The target was the MIF4G domain-containing protein from Rhabditida.

Target sequence, possibly one domain of the protein: MSSISQYFDCRDRLRADHFRMWISFLSFVADLYANIGGGKDGELVNFVFQVFDYLLRAPILETLKIEELESLISALLSVGYDLERECPDQLALLKDLIRDAFIDVSEPWARKMILLLLELGASGWKLPAEANEYYFQQTTN

Starting nanobody, numbered sequentially along the chain: QVQLQESGGGLVQAGGSLRLSCAASGSISSRYYMTWYRQAPGKQREWVATMNSKGLTAYASSVEGRFTLSRDNAKNTVYLQMNSLKPEDTAVYYCNLKIGSVKYWGQGTQVTVSS

The predicted pose of the binder on its target:
Amino acid sequence: MSSISQYFDCRDRLRADHFRMWISFLSFVADLYANIGGGKDGELVNFVFQVFDYLLRAPILETLKIEELESLISALLSVGYDLERECPDQLALLKDLIRDAFIDVSEPWARKMILLLLELGASGWKLPAEANEYYFQQTTN
Amino acid sequence: QVQLQESGGGLVQAGGSLRLSCAASGSISSRYYMTWYRQAPGKQREWVATMNSKGLTAYASSVEGRFTLSRDNAKNTVYLQMNSLKPEDTAVYYCNLKIGSVKYWGQGTQVTVSS
Repeated sequence: MSSISQYFDCRDRLRADHFRMWISFLSFVADLYANIGGGKDGELVNFVFQVFDYLLRAPILETLKIEELESLISALLSVGYDLERECPDQLALLKDLIRDAFIDVSEPWARKMILLLLELGASGWKLPAEANEYYFQQTTN
Repeated sequence: QVQLQESGGGLVQAGGSLRLSCAASGSISSRYYMTWYRQAPGKQREWVATMNSKGLTAYASSVEGRFTLSRDNAKNTVYLQMNSLKPEDTAVYYCNLKIGSVKYWGQGTQVTVSS
């Protein structure tokens, strides 16, 4: 996991200077958890939560890009059920973080997408058809 | 359909090296994950390493620094270079290709490391 840790340690530079690689990294962490679980001693679970914590707190929360929120939504669609089964206490903390971000974020488009993150937790980690259509209309245009 | 062919396994003394290959035939999208797993007799299958289509890699702590993923996109092949091999690396190594929600498995290649 040291290669993942190295990328995360450089997160500010990656996000600012190598944004396409940053987005690829977000997808990689979530997909790796989906394929192998939390890893030895829960190391990969910790990286998943660190990614959410970084993006959903000030100062990054106020500069979020659509692609970053798309990555978080895709991550929970992919791993939310497994997280709930394997790490219920940590997932509860994540849900609190998402709720706080919903309250705190300034941009209405970001608030709508963060609301979708909250709804995934309530809906068993599935997009309803209306939410999927709304999400794609905002993120693909 | 995608088919995977592993090769490069064998018998090697401790401290030696092997290079495993996982060649994919068929149409592969631009977004995929190639993963190596290994399974020793009587043990659960263990994750070894993963590479995504952008070249990002992650390794299990037990192999980090000794094993290296690389790829040849022209041949649709991912390689696992295994250096400084130890007897505990003895296992059947499987490659797995994930494209979207679909997973493809190879049949495995035996790696045996003698002391």

All structures and outcomes here are computed predictions of the interface, not measurements.

The first design made two changes to the nanobody, Y59->D/I99->V. Y59 in CDR2 formed a backbone-to-backbone hydrogen bond with target M1, while I99 in CDR3 had no consistent contact. Predicted binding improved, and this became the incumbent. D59 kept the hydrogen bond, which needs no particular side chain, and V99 stayed off the target. The contacts do not explain the gain, and neither change can be credited alone.

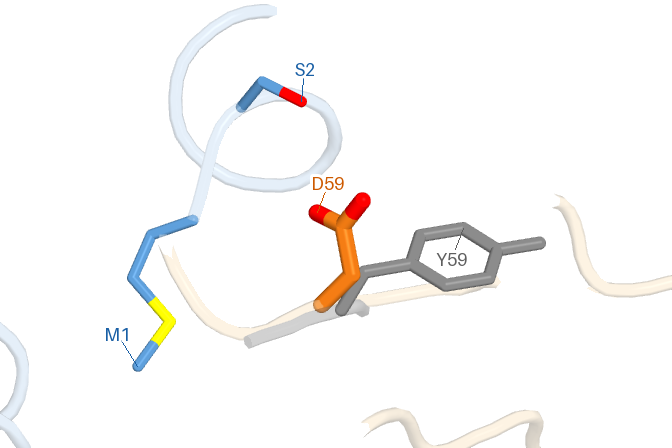
Y59->D beside target M1 and S2, with the old side chain in gray, the new one in orange and target residues in blue. In every panel, a dashed line is a polar contact in that particular model; only those that persist from model to model count as bonds in the text.

Next came Y33->Q/T50->L. Y33 in CDR1 lay against target F28 and D31 and hydrogen-bonded to the latter, and T50 in CDR2 touched target L32. The modelled interaction got much weaker, with no reliable placement of the nanobody. Glutamine may have lacked the flat surface that suited F28, or leucine may have crowded L32. The incumbent stayed.

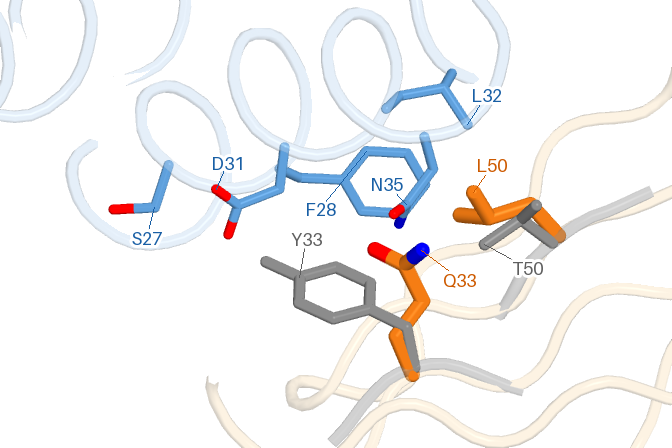
Y33->Q/T50->L superimposed on the incumbent, near target S27, F28, D31, L32 and N35.

S53->D changed a CDR2 residue that had no lasting contact with the target. This design was predicted to bind better and took over as incumbent. D53 made no steady contact either, and a salt bridge from nanobody R31 to target D31 disappeared. An effect on loop shape or local charge is possible, but the contacts offer no explanation.

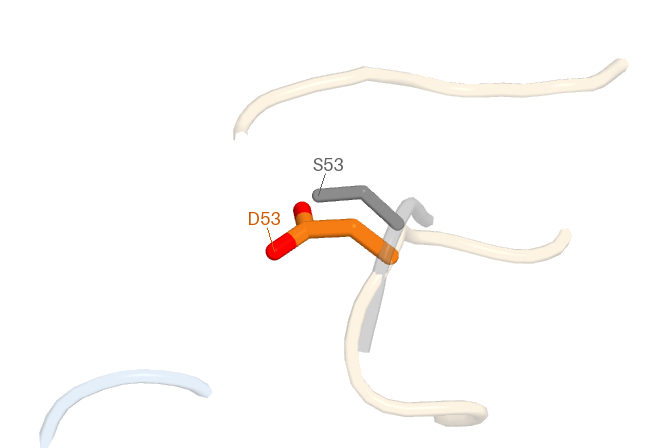
S53->D, with no target residue near enough to draw.

Y33->W enlarged the aromatic residue that met target F28 and hydrogen-bonded to target D31. Predicted binding was sharply reduced, so the tyrosine stayed. W33 touched target F28, D31, L32 and N35, but its hydrogen bond was gone and the nanobody shifted. Nanobody A58 gained contact with L32, while framework W47 lost target M1 and L32, and N52 lost its hydrogen bond to target S24. The bigger ring apparently fitted only by displacing its neighbors from the target.

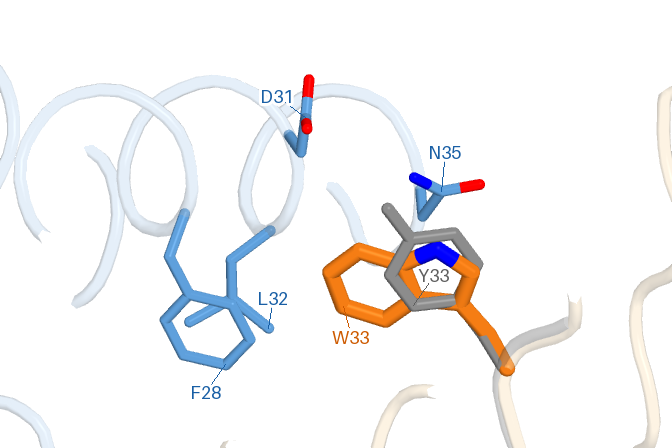
Y33->W with the two designs superimposed, showing target F28, D31, L32 and N35.

L56->N altered the CDR2 leucine nestled among target Y7, M21, S24, F25 and F28. The design was predicted to bind far worse and was dropped. No convincing bound arrangement emerged. Asparagine is close to leucine in size, so the likely problem was burying a polar amide in a largely hydrophobic pocket.

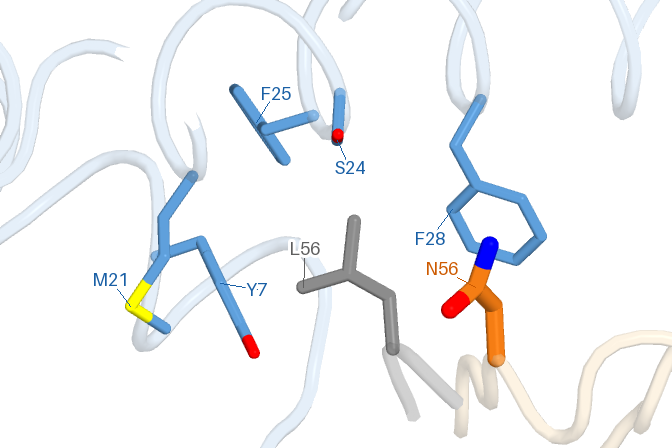
L56->N among target Y7, M21, S24, F25 and F28.

With G100->R, a CDR3 glycine that made no steady contact became a long, charged residue. Predicted binding was essentially unchanged, and the incumbent held. R100 found no stable partner, probably remaining in solvent, and a new contact between nanobody T50 and target F28 brought no clear benefit.

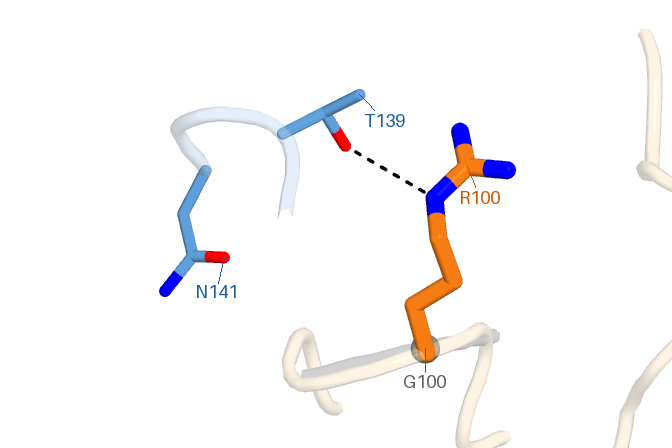
G100->R with target T139 and N141.

L56->H/K103->R paired a change in the pocket lined by target Y7, M21, F25 and F28 with one in CDR3, where K103 only grazed target N35. The modelled interaction became far weaker, and neither change was kept. The nanobody could not be placed with confidence. I suspect the polar, rigid histidine more than the conservative arginine, although this design did not separate them.

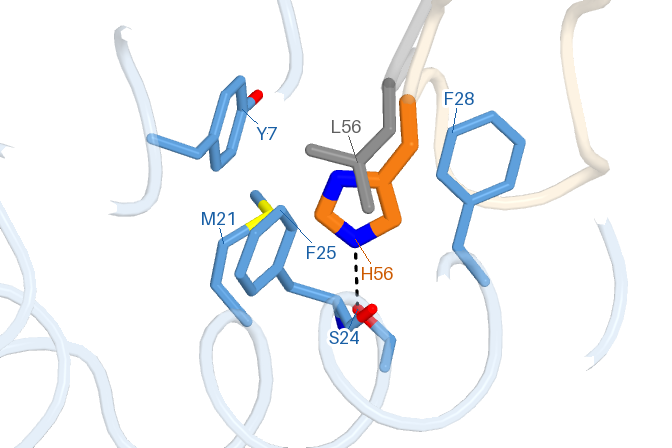
L56->H among target Y7, M21, S24, F25 and F28.

L56->D swapped the same pocket-filling leucine for an acid. Predicted binding fell steeply, leaving the incumbent in place. Again there was no dependable model of the complex. A carboxylate is costly to strip of water, and the aromatic and methionine side chains here offered no positive charge to compensate.

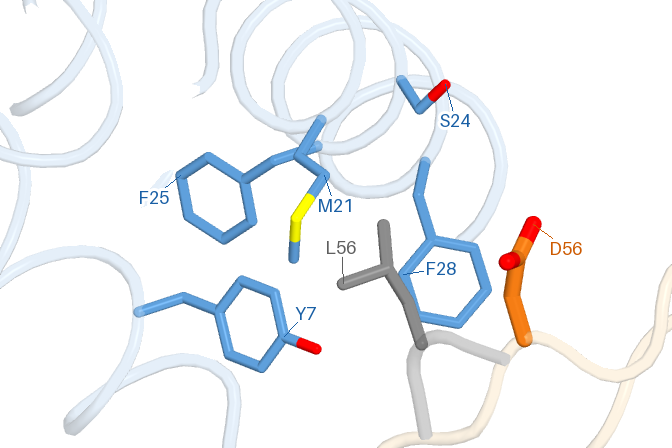
L56->D surrounded by target Y7, M21, S24, F25 and F28.

The next design was A58->R/K103->M. A58 in CDR2 sat against target I4 and F28, and K103 brushed target N35. It was predicted to bind much worse and was set aside. With no trustworthy pose to inspect, my best guess is that a long, charged arginine could not fit the hydrophobic space occupied by alanine's methyl group. A contribution from M103 cannot be excluded.

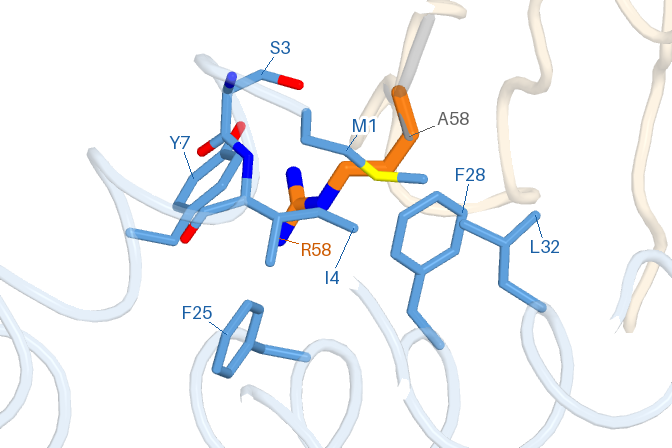
A58->R superimposed on the incumbent, with target M1, S3, I4, Y7, F25, F28 and L32.

K54->D reversed the charge of a CDR2 residue resting on target M21 and S24. The modelled interaction got stronger, making this the new incumbent. D54 kept those contacts and added a salt bridge to target R20 and a hydrogen bond to S24. The lysine had probably been an awkward neighbor for R20, whereas aspartate complemented it.

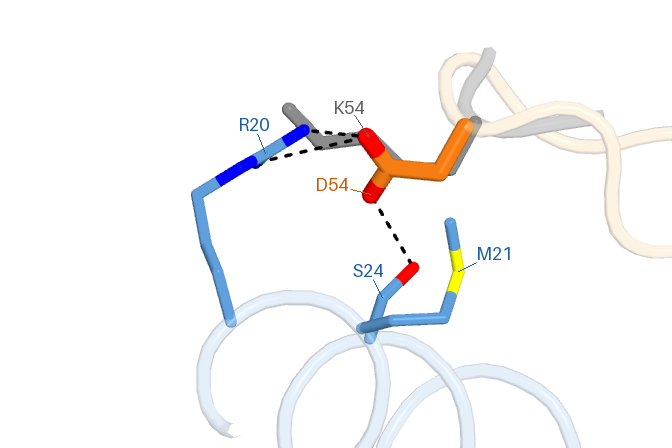
K54->D next to target R20, M21 and S24.

S101->R changed a CDR3 serine with no regular target contact. Predicted binding stayed about level, and the change was not carried forward. The arginine also failed to engage, suggesting that this part of the loop lay outside the working interface.

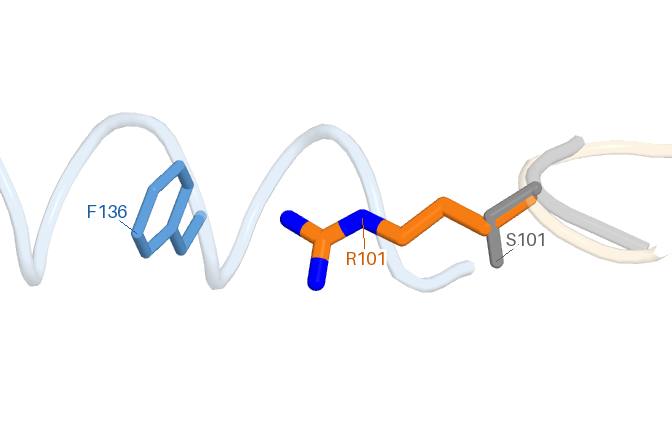
S101->R with target F136.

M34->T replaced a CDR1 methionine that did not steadily touch the target. The design was predicted to bind about as well as the incumbent, which was retained. T34 gained no contact. This position usually points into a nanobody's core, so it may matter more for folding than for the interface.

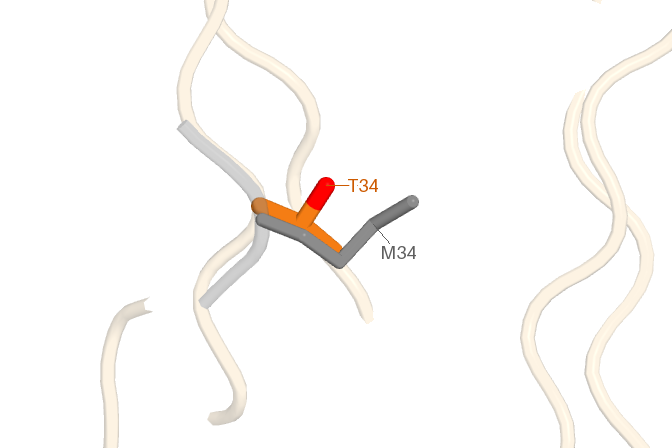
M34->T, with no target residue within drawing range.

N52->G/L56->Y made two changes in CDR2. N52 hydrogen-bonded to target S24 and leaned on F28, while L56 filled the adjacent hydrophobic pocket. Predicted binding was greatly reduced, and both were discarded. The model gave no credible docking. Glycine removed a hydrogen-bonding side chain and tyrosine may have overfilled the pocket; either could have been enough.

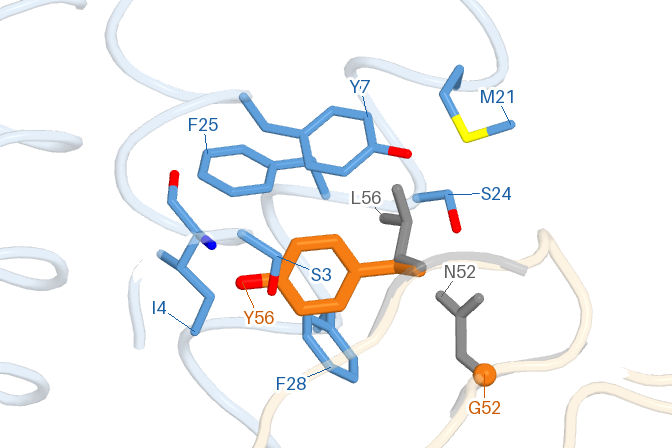
N52->G/L56->Y superimposed on the incumbent, with target S3, I4, Y7, M21, S24, F25 and F28.

S101->R/K103->D combined changes at the non-contacting S101 and at K103, which lightly touched target N35. The modelled interaction hardly moved, so the incumbent remained. Neither new residue made a steady contact. That K103 tolerated a charge reversal supports the inference that H56 and R58 caused the losses in the earlier pairs.

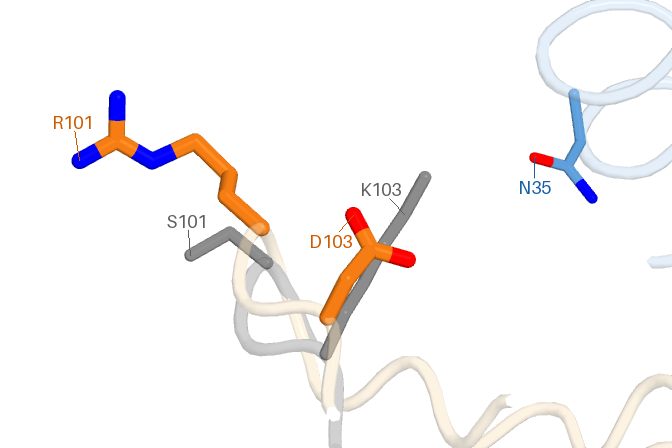
S101->R/K103->D with target N35.

R31->Q removed the charge from a nanobody CDR1 residue that by now only skimmed target S24 and S27. Predicted binding was much the same, and the arginine was kept. Q31 had no persistent contact, so those glancing interactions seem to have been worth little.

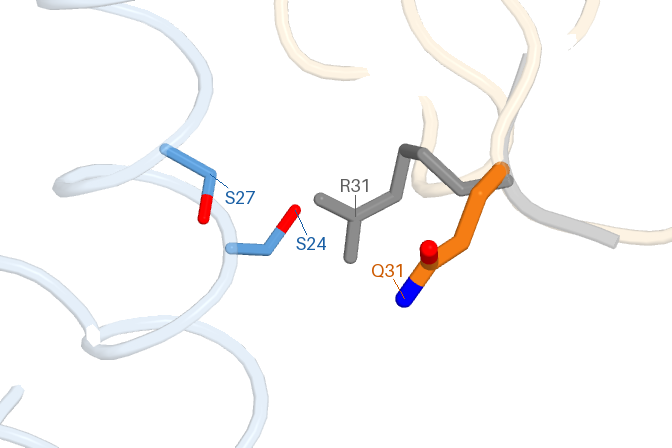
Nanobody R31->Q near target S24 and S27.

N52->E changed only the asparagine that hydrogen-bonded to target S24 and contacted F28. The modelled interaction weakened drastically, and the design was rejected. The nanobody adopted a different pose, with E52 just reaching target K126. Glutamate is longer, charged and unable to donate a hydrogen bond, so it probably could not take asparagine's place beside F28.

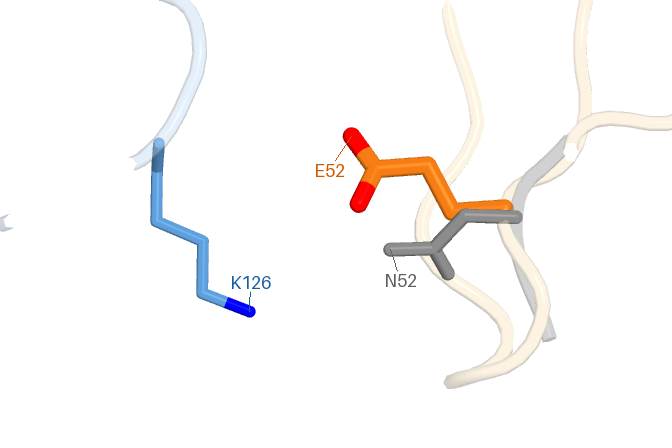
N52->E with the two designs superimposed, showing target K126.

L56->I exchanged the leucine among target Y7, M21, S24, F25 and F28 for its isomer. Predicted binding was effectively unchanged, and the incumbent kept its place. I56 reached the same residues, and nanobody T50 picked up contact with target F28. The pocket appeared to need an aliphatic side chain of this size, with some freedom in its branching.

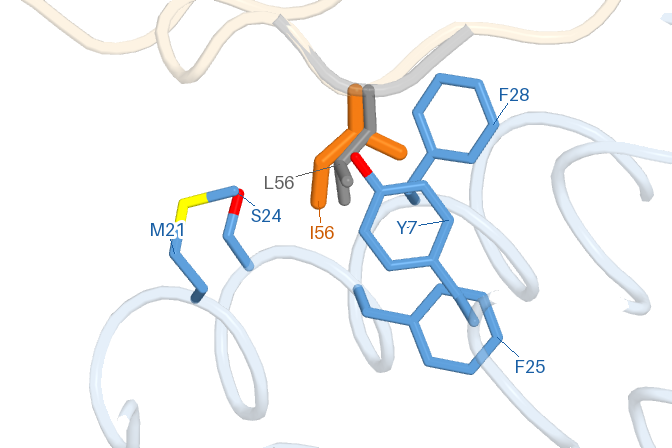
L56->I among target Y7, M21, S24, F25 and F28.

The best design overall carried S53->D/K54->D/Y59->D/I99->V. It was predicted to bind far better than the starting nanobody, with a confidently modelled interface.

Final sequence: QVQLQESGGGLVQAGGSLRLSCAASGSISSRYYMTWYRQAPGKQREWVATMNDDGLTADASSVEGRFTLSRDNAKNTVYLQMNSLKPEDTAVYYCNLKVGSVKYWGQGTQVTVSS

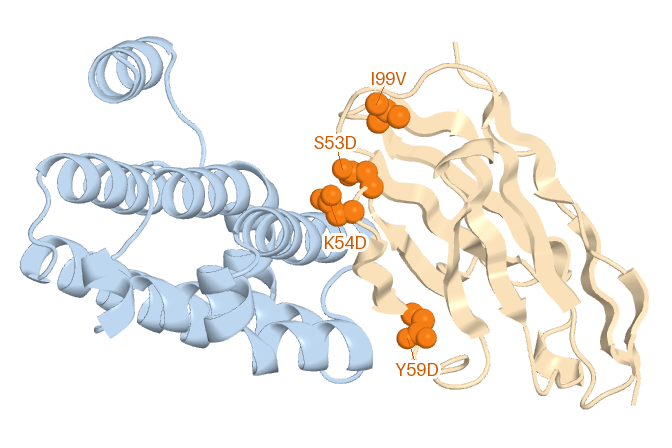
The whole final complex, with the target in pale blue, the nanobody in pale orange and the side chains that differ from the start as orange spheres.

The predictions favor a binder that covers the hydrophobic face of the target's N-terminal helices, centered on F28, mainly using CDR2. Nanobody position 56 wants leucine or isoleucine against target Y7, M21, F25 and F28. Around it, the favored residues are tyrosine at 33 for target F28 and D31, asparagine at 52 for target S24, and aspartate at 54 for target R20 and S24. Small residues at 50 and 58 also look preferable, though they were only tested in paired changes.

The rest of the modelled interface is worth preserving. Nanobody W47 covers target M1, L32 and I36, and Y37 hydrogen-bonds to target N35. Nanobody T57, D59 and E64 hydrogen-bond to target S3, M1 and S2, respectively, the first two through backbone atoms. D53 and the D59/V99 pair were favored for reasons the contacts do not reveal.

The models argue against polar or charged residues at 56, tryptophan at 33, glutamate at 52, and probably anything long and charged at 58. Changes at nanobody positions 31, 34, 100, 101 and 103 could be tolerated, but arginines added to CDR3 brought no predicted gain. The charge that clearly paid off in the models was the one placed opposite a specific partner, target R20.